# Substitutions in a nanobody directed at an ABM domain-containing protein

The target is an ABM domain-containing protein from Verrucomicrobiales.

Target sequence: MVFVNLQLRIKKGLESEFIEELNVLLKETRAYEGCHAVYFIQNQDDPSNLEFCSKWDSRQHYENYLQWRIDSGILEDVSNRYGDGDPVWRYFDLVSEF

Starting nanobody, numbered sequentially along the chain: QVQLQESGGGLVQAGGSLRLSCAASGYTLIIYETGWYRQAPGKEREFVAAIKLLGSTKYADSVKGRFTISRDNAKNTVYLQMNSLKPEDTAVYYCAASQDYEGLDYYWGQGTQVTVSS

In silico complex, binder last:
Amino acid sequence: MVFVNLQLRIKKGLESEFIEELNVLLKETRAYEGCHAVYFIQNQDDPSNLEFCSKWDSRQHYENYLQWRIDSGILEDVSNRYGDGDPVWRYFDLVSEF
Amino acid sequence: QVQLQESGGGLVQAGGSLRLSCAASGYTLIIYETGWYRQAPGKEREFVAAIKLLGSTKYADSVKGRFTISRDNAKNTVYLQMNSLKPEDTAVYYCAASQDYEGLDYYWGQGTQVTVSS
Repeated sequence: MVFVNLQLRIKKGLESEFIEELNVLLKETRAYEGCHAVYFIQNQDDPSNLEFCSKWDSRQHYENYLQWRIDSGILEDVSNRYGDGDPVWRYFDLVSEF
Repeated sequence: QVQLQESGGGLVQAGGSLRLSCAASGYTLIIYETGWYRQAPGKEREFVAAIKLLGSTKYADSVKGRFTISRDNAKNTVYLQMNSLKPEDTAVYYCAASQDYEGLDYYWGQGTQVTVSS
């Protein structure tokens, strides 16, 4: 079980449009093999910082999903339209859940 | 394990051009960054250029405007186009790849010699 954090910076003024588009895409993410949860979160102190937190069977399950998004071209397309810097991926073991 | 194979090195006159290639194979996890480092005799290995998963690039100040990094995803190959070469560019050039977006765990190629003569 892996917890994946993807940190984004979004072009100022495009945050709401980005959220609306990603909410459609994230339904596919939640349905992808090995996905258990997806949280789409926004920094209260810096609204241009948005992140995904997701829980997967393994890192390989998540990276199969990520490769599927890369192969479709949607990752690059969304990044070009909305992104303001490089995304940051971090992978965590789920140590405890309460 | 990621395996990296460099090619395209050689001897070139100052002002000339070379294109280095780095072919990656033998991996199942995503490569988030591929780059080039170089090491001249008696010096520490130094950063040259890198390209990230989504295509953003970084360059050392000493090569900006002369070198261009690019990627061909269909061939799993990263290129370094080196123009306006100078004798100080003489070094062994190493391809490096990371499966850790923020980490320093690099897989390294064997290196390819670039020699720039006057």

All structures and binding changes described here are computational predictions, not experimental observations.

## CDR1, CDR2 and the surface around target W89

The first trial introduces Y32W/L54F/G103A/L104R. Binder Y32, in CDR1, hydrogen-bonds to target E63 and Y91 and lies against L66, W89 and Y91. Binder L54, in CDR2, meets target L75 and P87, while G103 and L104 in CDR3 make no stable contact. Carrying these substitutions, the binder forms a weaker predicted interaction than the starting design, which remains the reference, the best design so far. W32 keeps the packing but loses the hydrogen bonds, and F54 shifts toward target I70 and W89. The missing tyrosine hydroxyl is a plausible cause, although it is not tested alone.

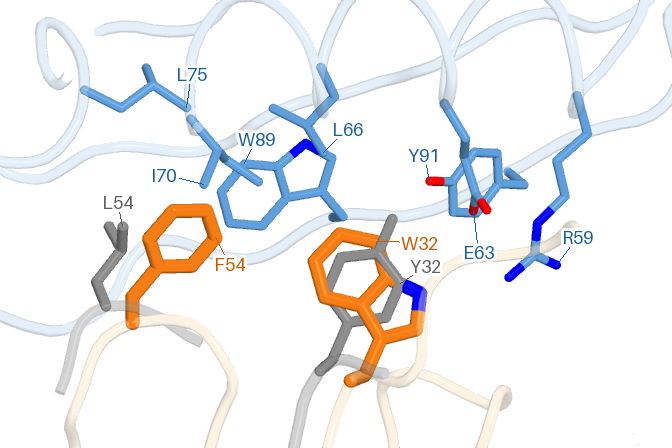
Y32W and L54F near target E63, L75, W89 and Y91, with old side chains gray, new ones orange and target residues blue. Dashes in these pictures mark polar contacts in a single prediction; some don't hold up in repeat predictions, and the text doesn't count them.

L29Y/L53D/L54T/Y101I replaces binder leucines touching target E63 (L29), I70 and W89 (L53), and L75 and P87 (L54). It also removes CDR3's Y101, which covers target P87, V88 and W89 and hydrogen-bonds to the P87 backbone. With these installed, the nanobody is expected to be a far inferior binder. It cannot be placed reliably, perhaps because polar side chains now face a largely nonpolar surface.

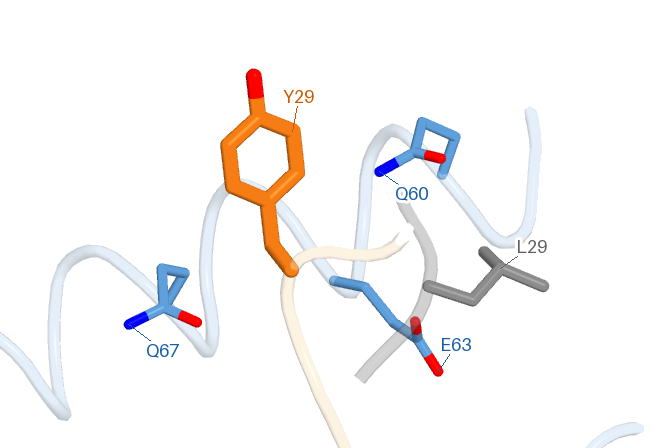
L29Y, overlaid on the reference pose, near target Q60, E63 and Q67.

L54Y alone changes the leucine beside target L75 and P87. Per the model, it probably lowers affinity. The tyrosine reaches target W89 and hydrogen-bonds to D86, but binder S56 loses its own bond to D86 and binder Y32 leaves target L66. In this setting, the new ring seems to displace useful contacts.

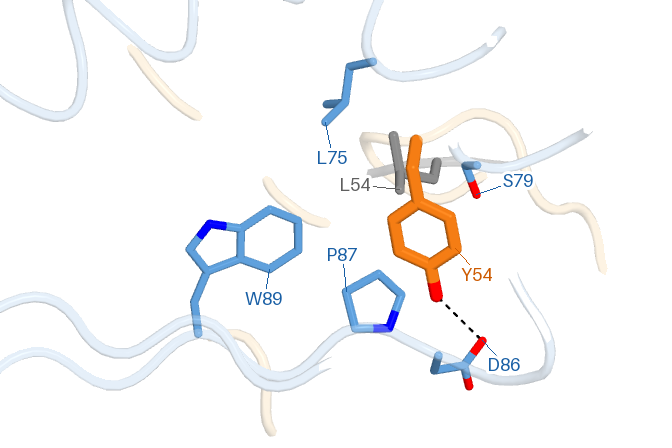
L54Y with target L75, D86, P87 and W89.

L29I/Y32G/L54F/E102I alters the binder's contacts with target E63, Y91 and L75, along with E102, which grazes target R90. The set is predicted to impair binding severely, and no dependable pose emerges. Glycine offers neither the ring nor the hydroxyl of Y32, making it the leading suspect.

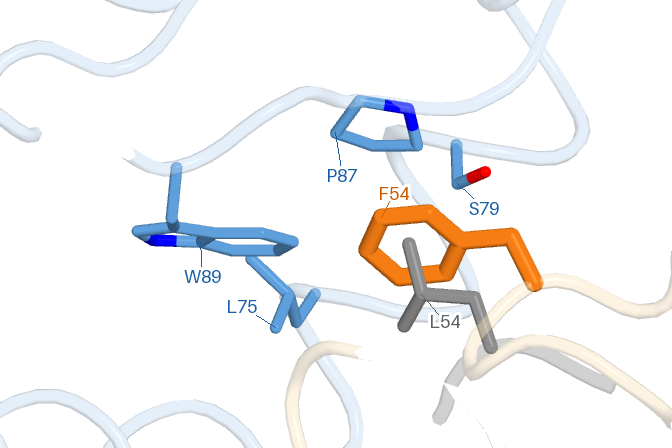
L54F with target L75, S79, P87 and W89.

L29N/L54F/Q99E/D100N changes the same two leucines and two CDR3 residues: Q99, whose backbone bonds to target R59, and D100, which has no stable partner. As far as predicted binding goes, the combination is about neutral and is not kept. N29 still touches target E63, E99 retains the backbone bond, and F54 adds target W89, while binder Y32 loses target L66. These positions appear tolerant, though gains and losses could be cancelling.

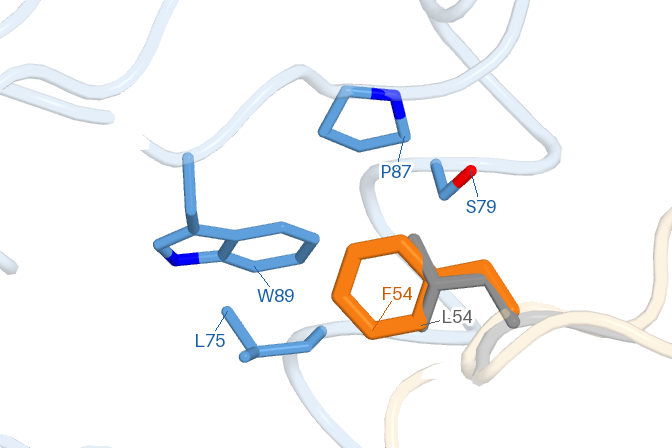
L54F beside target L75, P87 and W89.

L29H/K52H/L53T/Y101M replaces binder L53 and Y101, both against target W89, together with L29 at target E63 and K52, which brushes target D86. Carrying these, the binder forms a far weaker modelled interaction than the reference. Its placement is uncertain, and poorer coverage of W89 is one possible explanation.

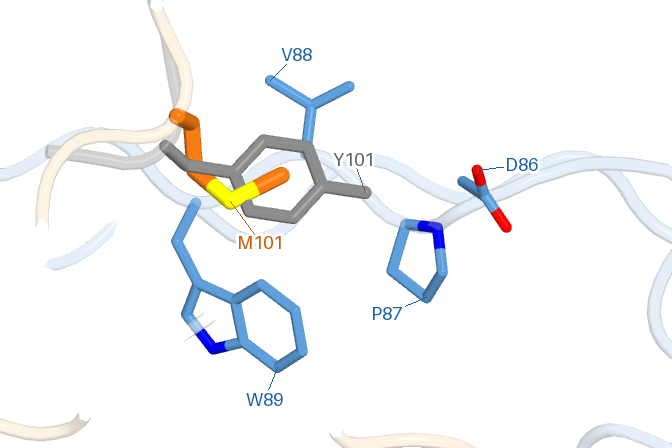
Y101M with target D86, P87, V88 and W89.

L29P/I30F/Y32S/S56M rewrites the CDR1 stretch facing target E63, including I30, which bonds to E63 through its backbone and touches target L66. It also removes the binder S56 hydroxyl that bonds to target D86. With these installed, the design is expected to prove far inferior. No clear binding mode remains, which may reflect lost hydrogen bonds in both loops or a backbone constrained by proline.

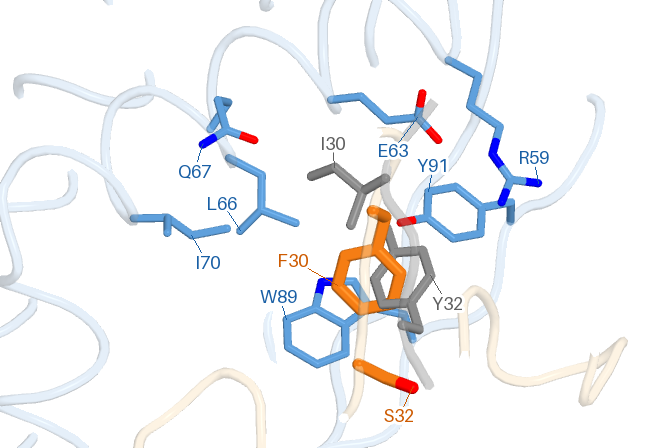
I30F and Y32S with target E63, L66, W89 and Y91.

## CDR3 and the aromatic contacts

E102Y changes the CDR3 glutamate that lightly contacts target R90. Per the model, it probably leaves affinity about the same, and the starting design stays the reference. The tyrosine rests against R90, but this added contact apparently contributes little.

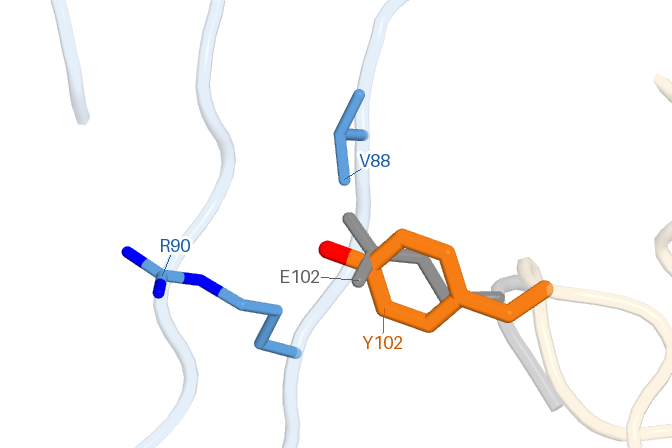
E102Y with target V88 and R90.

Y32F/L54Y/Q99Y/Y101L exchanges the binder tyrosines that bond to target E63, Y91 and P87, as well as the residues at target L75 and R59. In the prediction, it greatly impairs binding and leaves the pose unresolved. Losing the hydroxyl at binder position 32 and the ring at 101 may both matter, and L54Y is already unfavorable alone in this background.

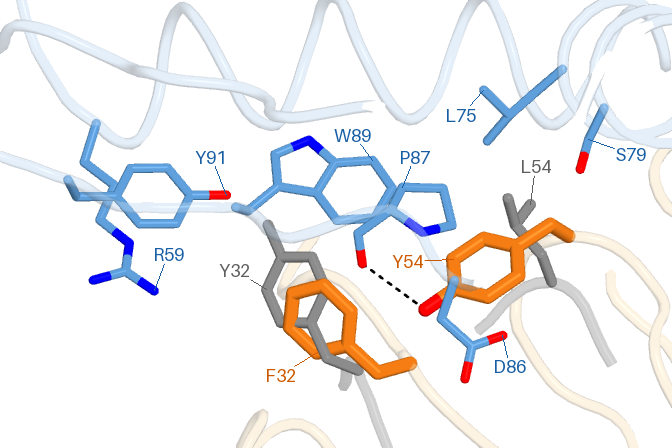
L54Y and Y32F with target L75, D86, W89 and Y91.

D100N neutralizes a CDR3 aspartate that has no lasting target contact. As far as computed binding goes, it is beneficial, and this variant becomes the reference. N100 has no stable partner either, but binder Y32 gains packing against target E63. The effect seems indirect, perhaps through loop shape or reduced repulsion from an acidic target.

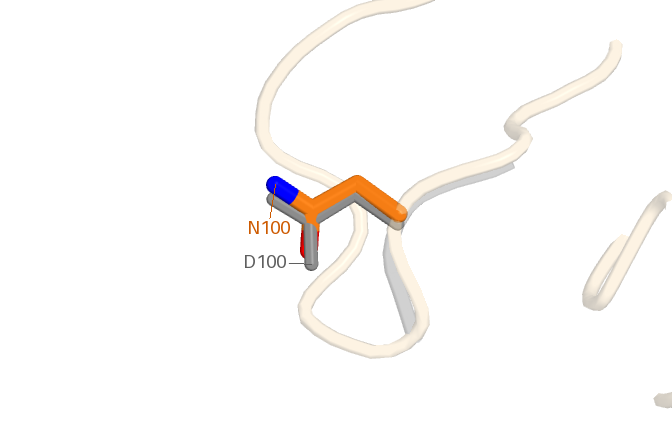
D100N, with no target residue near enough to be drawn.

Y32P removes the tyrosine that bonds to target E63 and Y91 and contacts L66 and W89. Carrying it, the binder forms a far weaker predicted interaction than the reference and has no reliable pose. This single substitution points directly to position 32, although proline may distort the loop as well as remove its contacts.

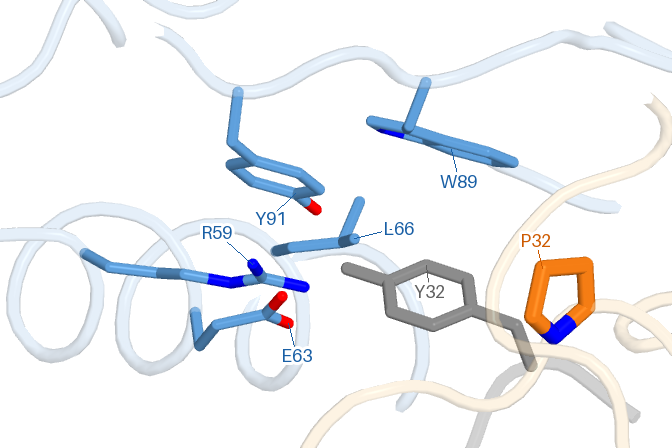
Y32P with target E63, L66, W89 and Y91.

## The end of CDR1 and the contacts along the target's helices and strand

T34D/L54Y pairs a change at T34, a CDR1 residue without stable target contact, with replacement of the leucine at target L75 and P87. With both installed, the nanobody is expected to be a superior binder, and it becomes the reference. Y54 now spans target I70, L75, E76 and P87, and binder S56 gains a backbone bond to target D86. CDR1 gives up some contacts, including the bonds from T28 to target Q60 and from I30 to target E63. Since L54Y alone is unfavorable in the starting design, D34 or N100 may let the ring settle differently, or D34 may supply the gain itself.

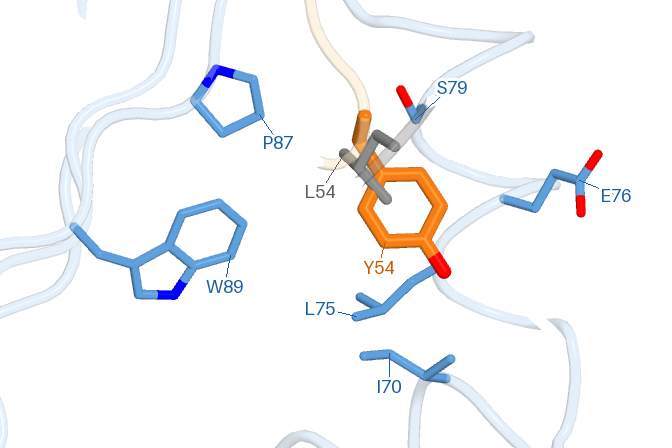
L54Y with target I70, L75, E76 and P87.

L29I/I30V/L53Y/Y101K changes binder L29, now without a stable partner, I30 against target E63, L66 and Q67, and L53 and Y101 around target W89. Per the model, it probably lowers affinity sharply. The complex is poorly defined, plausibly because a flexible, charged lysine cannot replace a flat ring over target P87, V88 and W89.

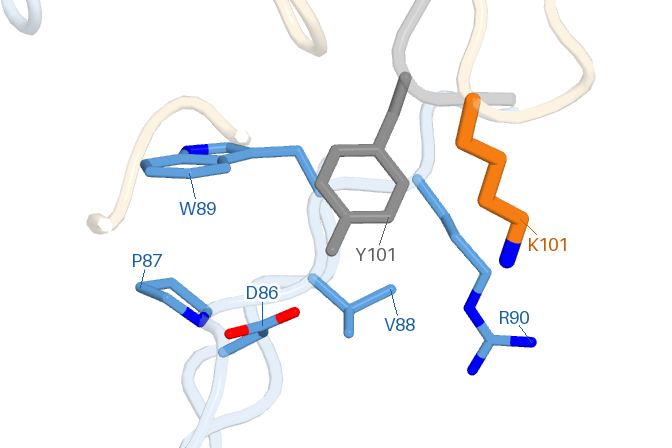
Y101K, overlaid on the reference pose, with target P87, V88 and W89.

E33N/Q99V/Y101F/G103A alters binder Q99 at target R59, Y101 over target P87 to W89, and two residues lacking stable contacts. It is predicted to improve binding, and all four substitutions pass into the reference. V99 keeps the backbone bond, and F101 keeps the packing without the bond to P87, suggesting that the ring matters more here than the hydroxyl. Binder K52 gains a salt bridge with target D86, and Y54 reaches target S79. Removing the charge of binder E33 might free K52, but no substitution can be credited individually.

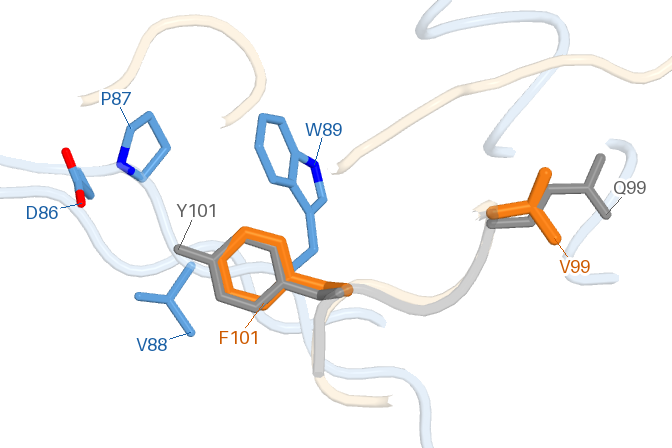
Y101F and Q99V with target D86, P87, V88 and W89.

L104P replaces a CDR3 leucine with no persistent target contact. As far as modelled binding goes, it is roughly neutral and is not retained. The proline also stays out of contact. Packing of binder K52 against target D86 and of Y54 against target S79 lapses, apparently at little cost.

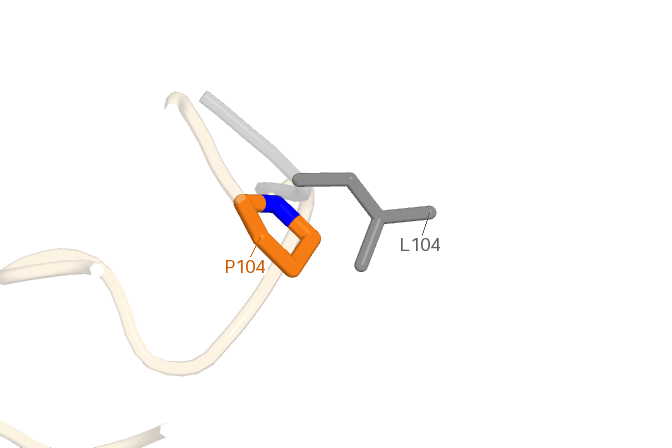
L104P, with no target residue near enough to be drawn.

L29W/I30L/Y32N/S56P changes binder L29, which skims target Q67, I30 and Y32 at target E63, and S56, bonded to target D86 through both backbone and side chain. Carrying these, the binder forms a far weaker computed interaction than the reference. No trustworthy pose results. Asparagine probably cannot match the tyrosine's reach, and proline lacks serine's hydrogen-bond donors.

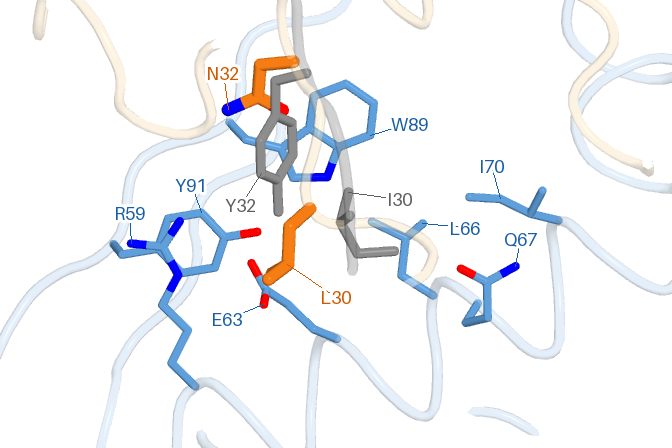
I30L and Y32N, overlaid on the reference pose, with target E63, L66, Q67 and Y91.

D34M replaces the CDR1 aspartate, which makes no stable target contact. With methionine installed, the nanobody is expected to prove a far inferior binder. M34 does not engage the target either, yet the pose shifts. Binder Y32 loses its bonds to target E63 and Y91 and its contact with W89, while binder T28 takes up E63. Position 34 may therefore help orient the loops from behind the interface.

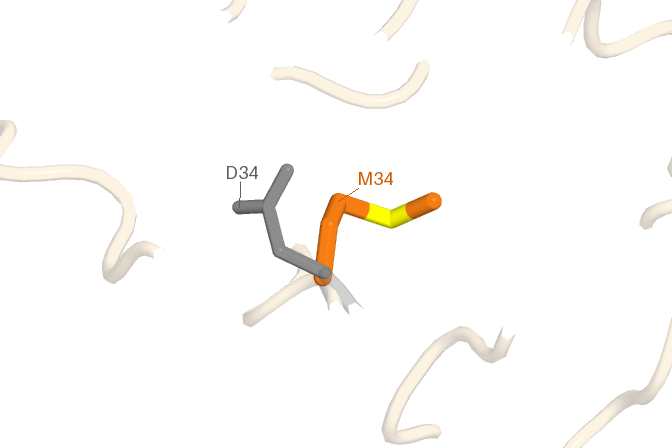
D34M, with no target residue near enough to be drawn.

Y54L/F101Y restores two starting residues, replacing the binder rings against target I70, L75, E76 and S79 and against target P87 to W89. The pair is predicted to impair binding. Y101 regains its bond to the P87 backbone, but L54 reaches only target L75 and P87, and binder S56 loses its backbone bond to target D86. Reduced coverage of the helical surface is a likely cause, though the two reversions are not separated.

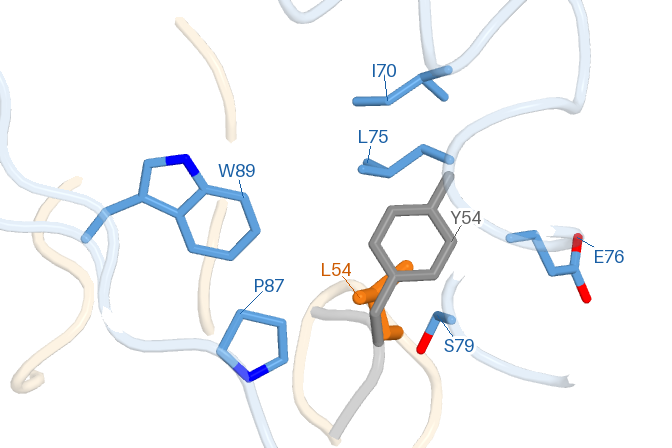
Y54L with target I70, L75, E76, S79 and P87.

L29F/Y54D/S56V/N100K changes binder Y54 on that same surface and S56 at target D86, plus L29 and N100, which only graze target Q67 and R59. Per the model, it probably lowers affinity greatly, and the binder's position becomes uncertain. Aspartate may be repelled by target E76 and D86, while valine cannot supply serine's hydroxyl.

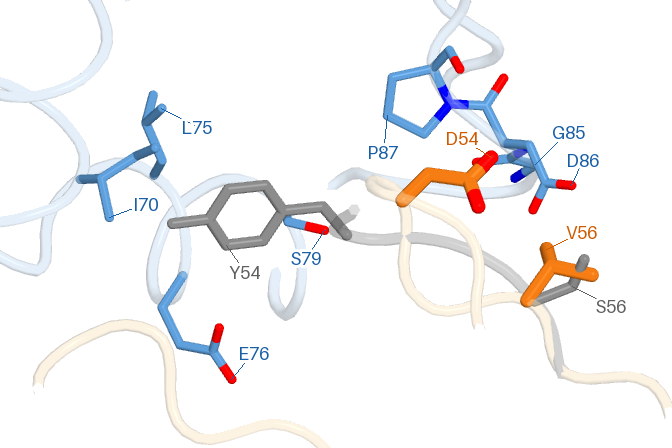
Y54D and S56V, overlaid on the reference pose, with target L75, E76 and D86.

## The interface as a whole

The best design carries E33N/T34D/L54Y/Q99V/D100N/Y101F/G103A. It is predicted to bind far better than the starting nanobody, through a confidently modelled interface.

Final sequence: QVQLQESGGGLVQAGGSLRLSCAASGYTLIIYNDGWYRQAPGKEREFVAAIKLYGSTKYADSVKGRFTISRDNAKNTVYLQMNSLKPEDTAVYYCAASVNFEALDYYWGQGTQVTVSS

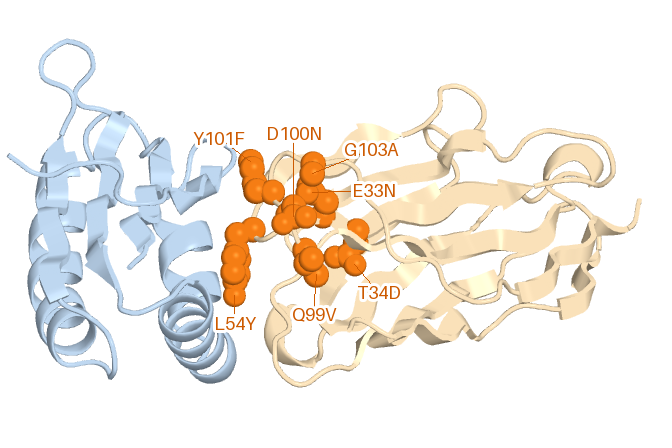
The final complex, with the target pale blue, the binder pale orange and side chains that differ from the start as orange spheres.

The predictions favor a binder that surrounds target W89 with nonpolar and aromatic side chains and secures them with polar contacts. Tyrosine at binder position 32 supplies both a ring and bonds to target E63 and Y91, and every variant replacing it fares worse. Position 101 appears to need a ring, phenylalanine or tyrosine, over target P87 to W89. Binder I30 and L53 add nonpolar packing, while K52 and S56 offer target D86 a positive charge and hydrogen bonds. Tyrosine at 54 covers target I70 to S79, but appears in improved designs only alongside D34 and N100, both of which seem to act indirectly.

Binder position 99 contacts the target through its backbone and accepts varied side chains, and positions 102 and 104 also allow some freedom. The predictions disfavor proline at 32 and methionine at 34. On the less direct evidence of combined substitutions, they also discourage nonaromatic residues at 101, aspartate or threonine at 54, and replacement of L53 or S56.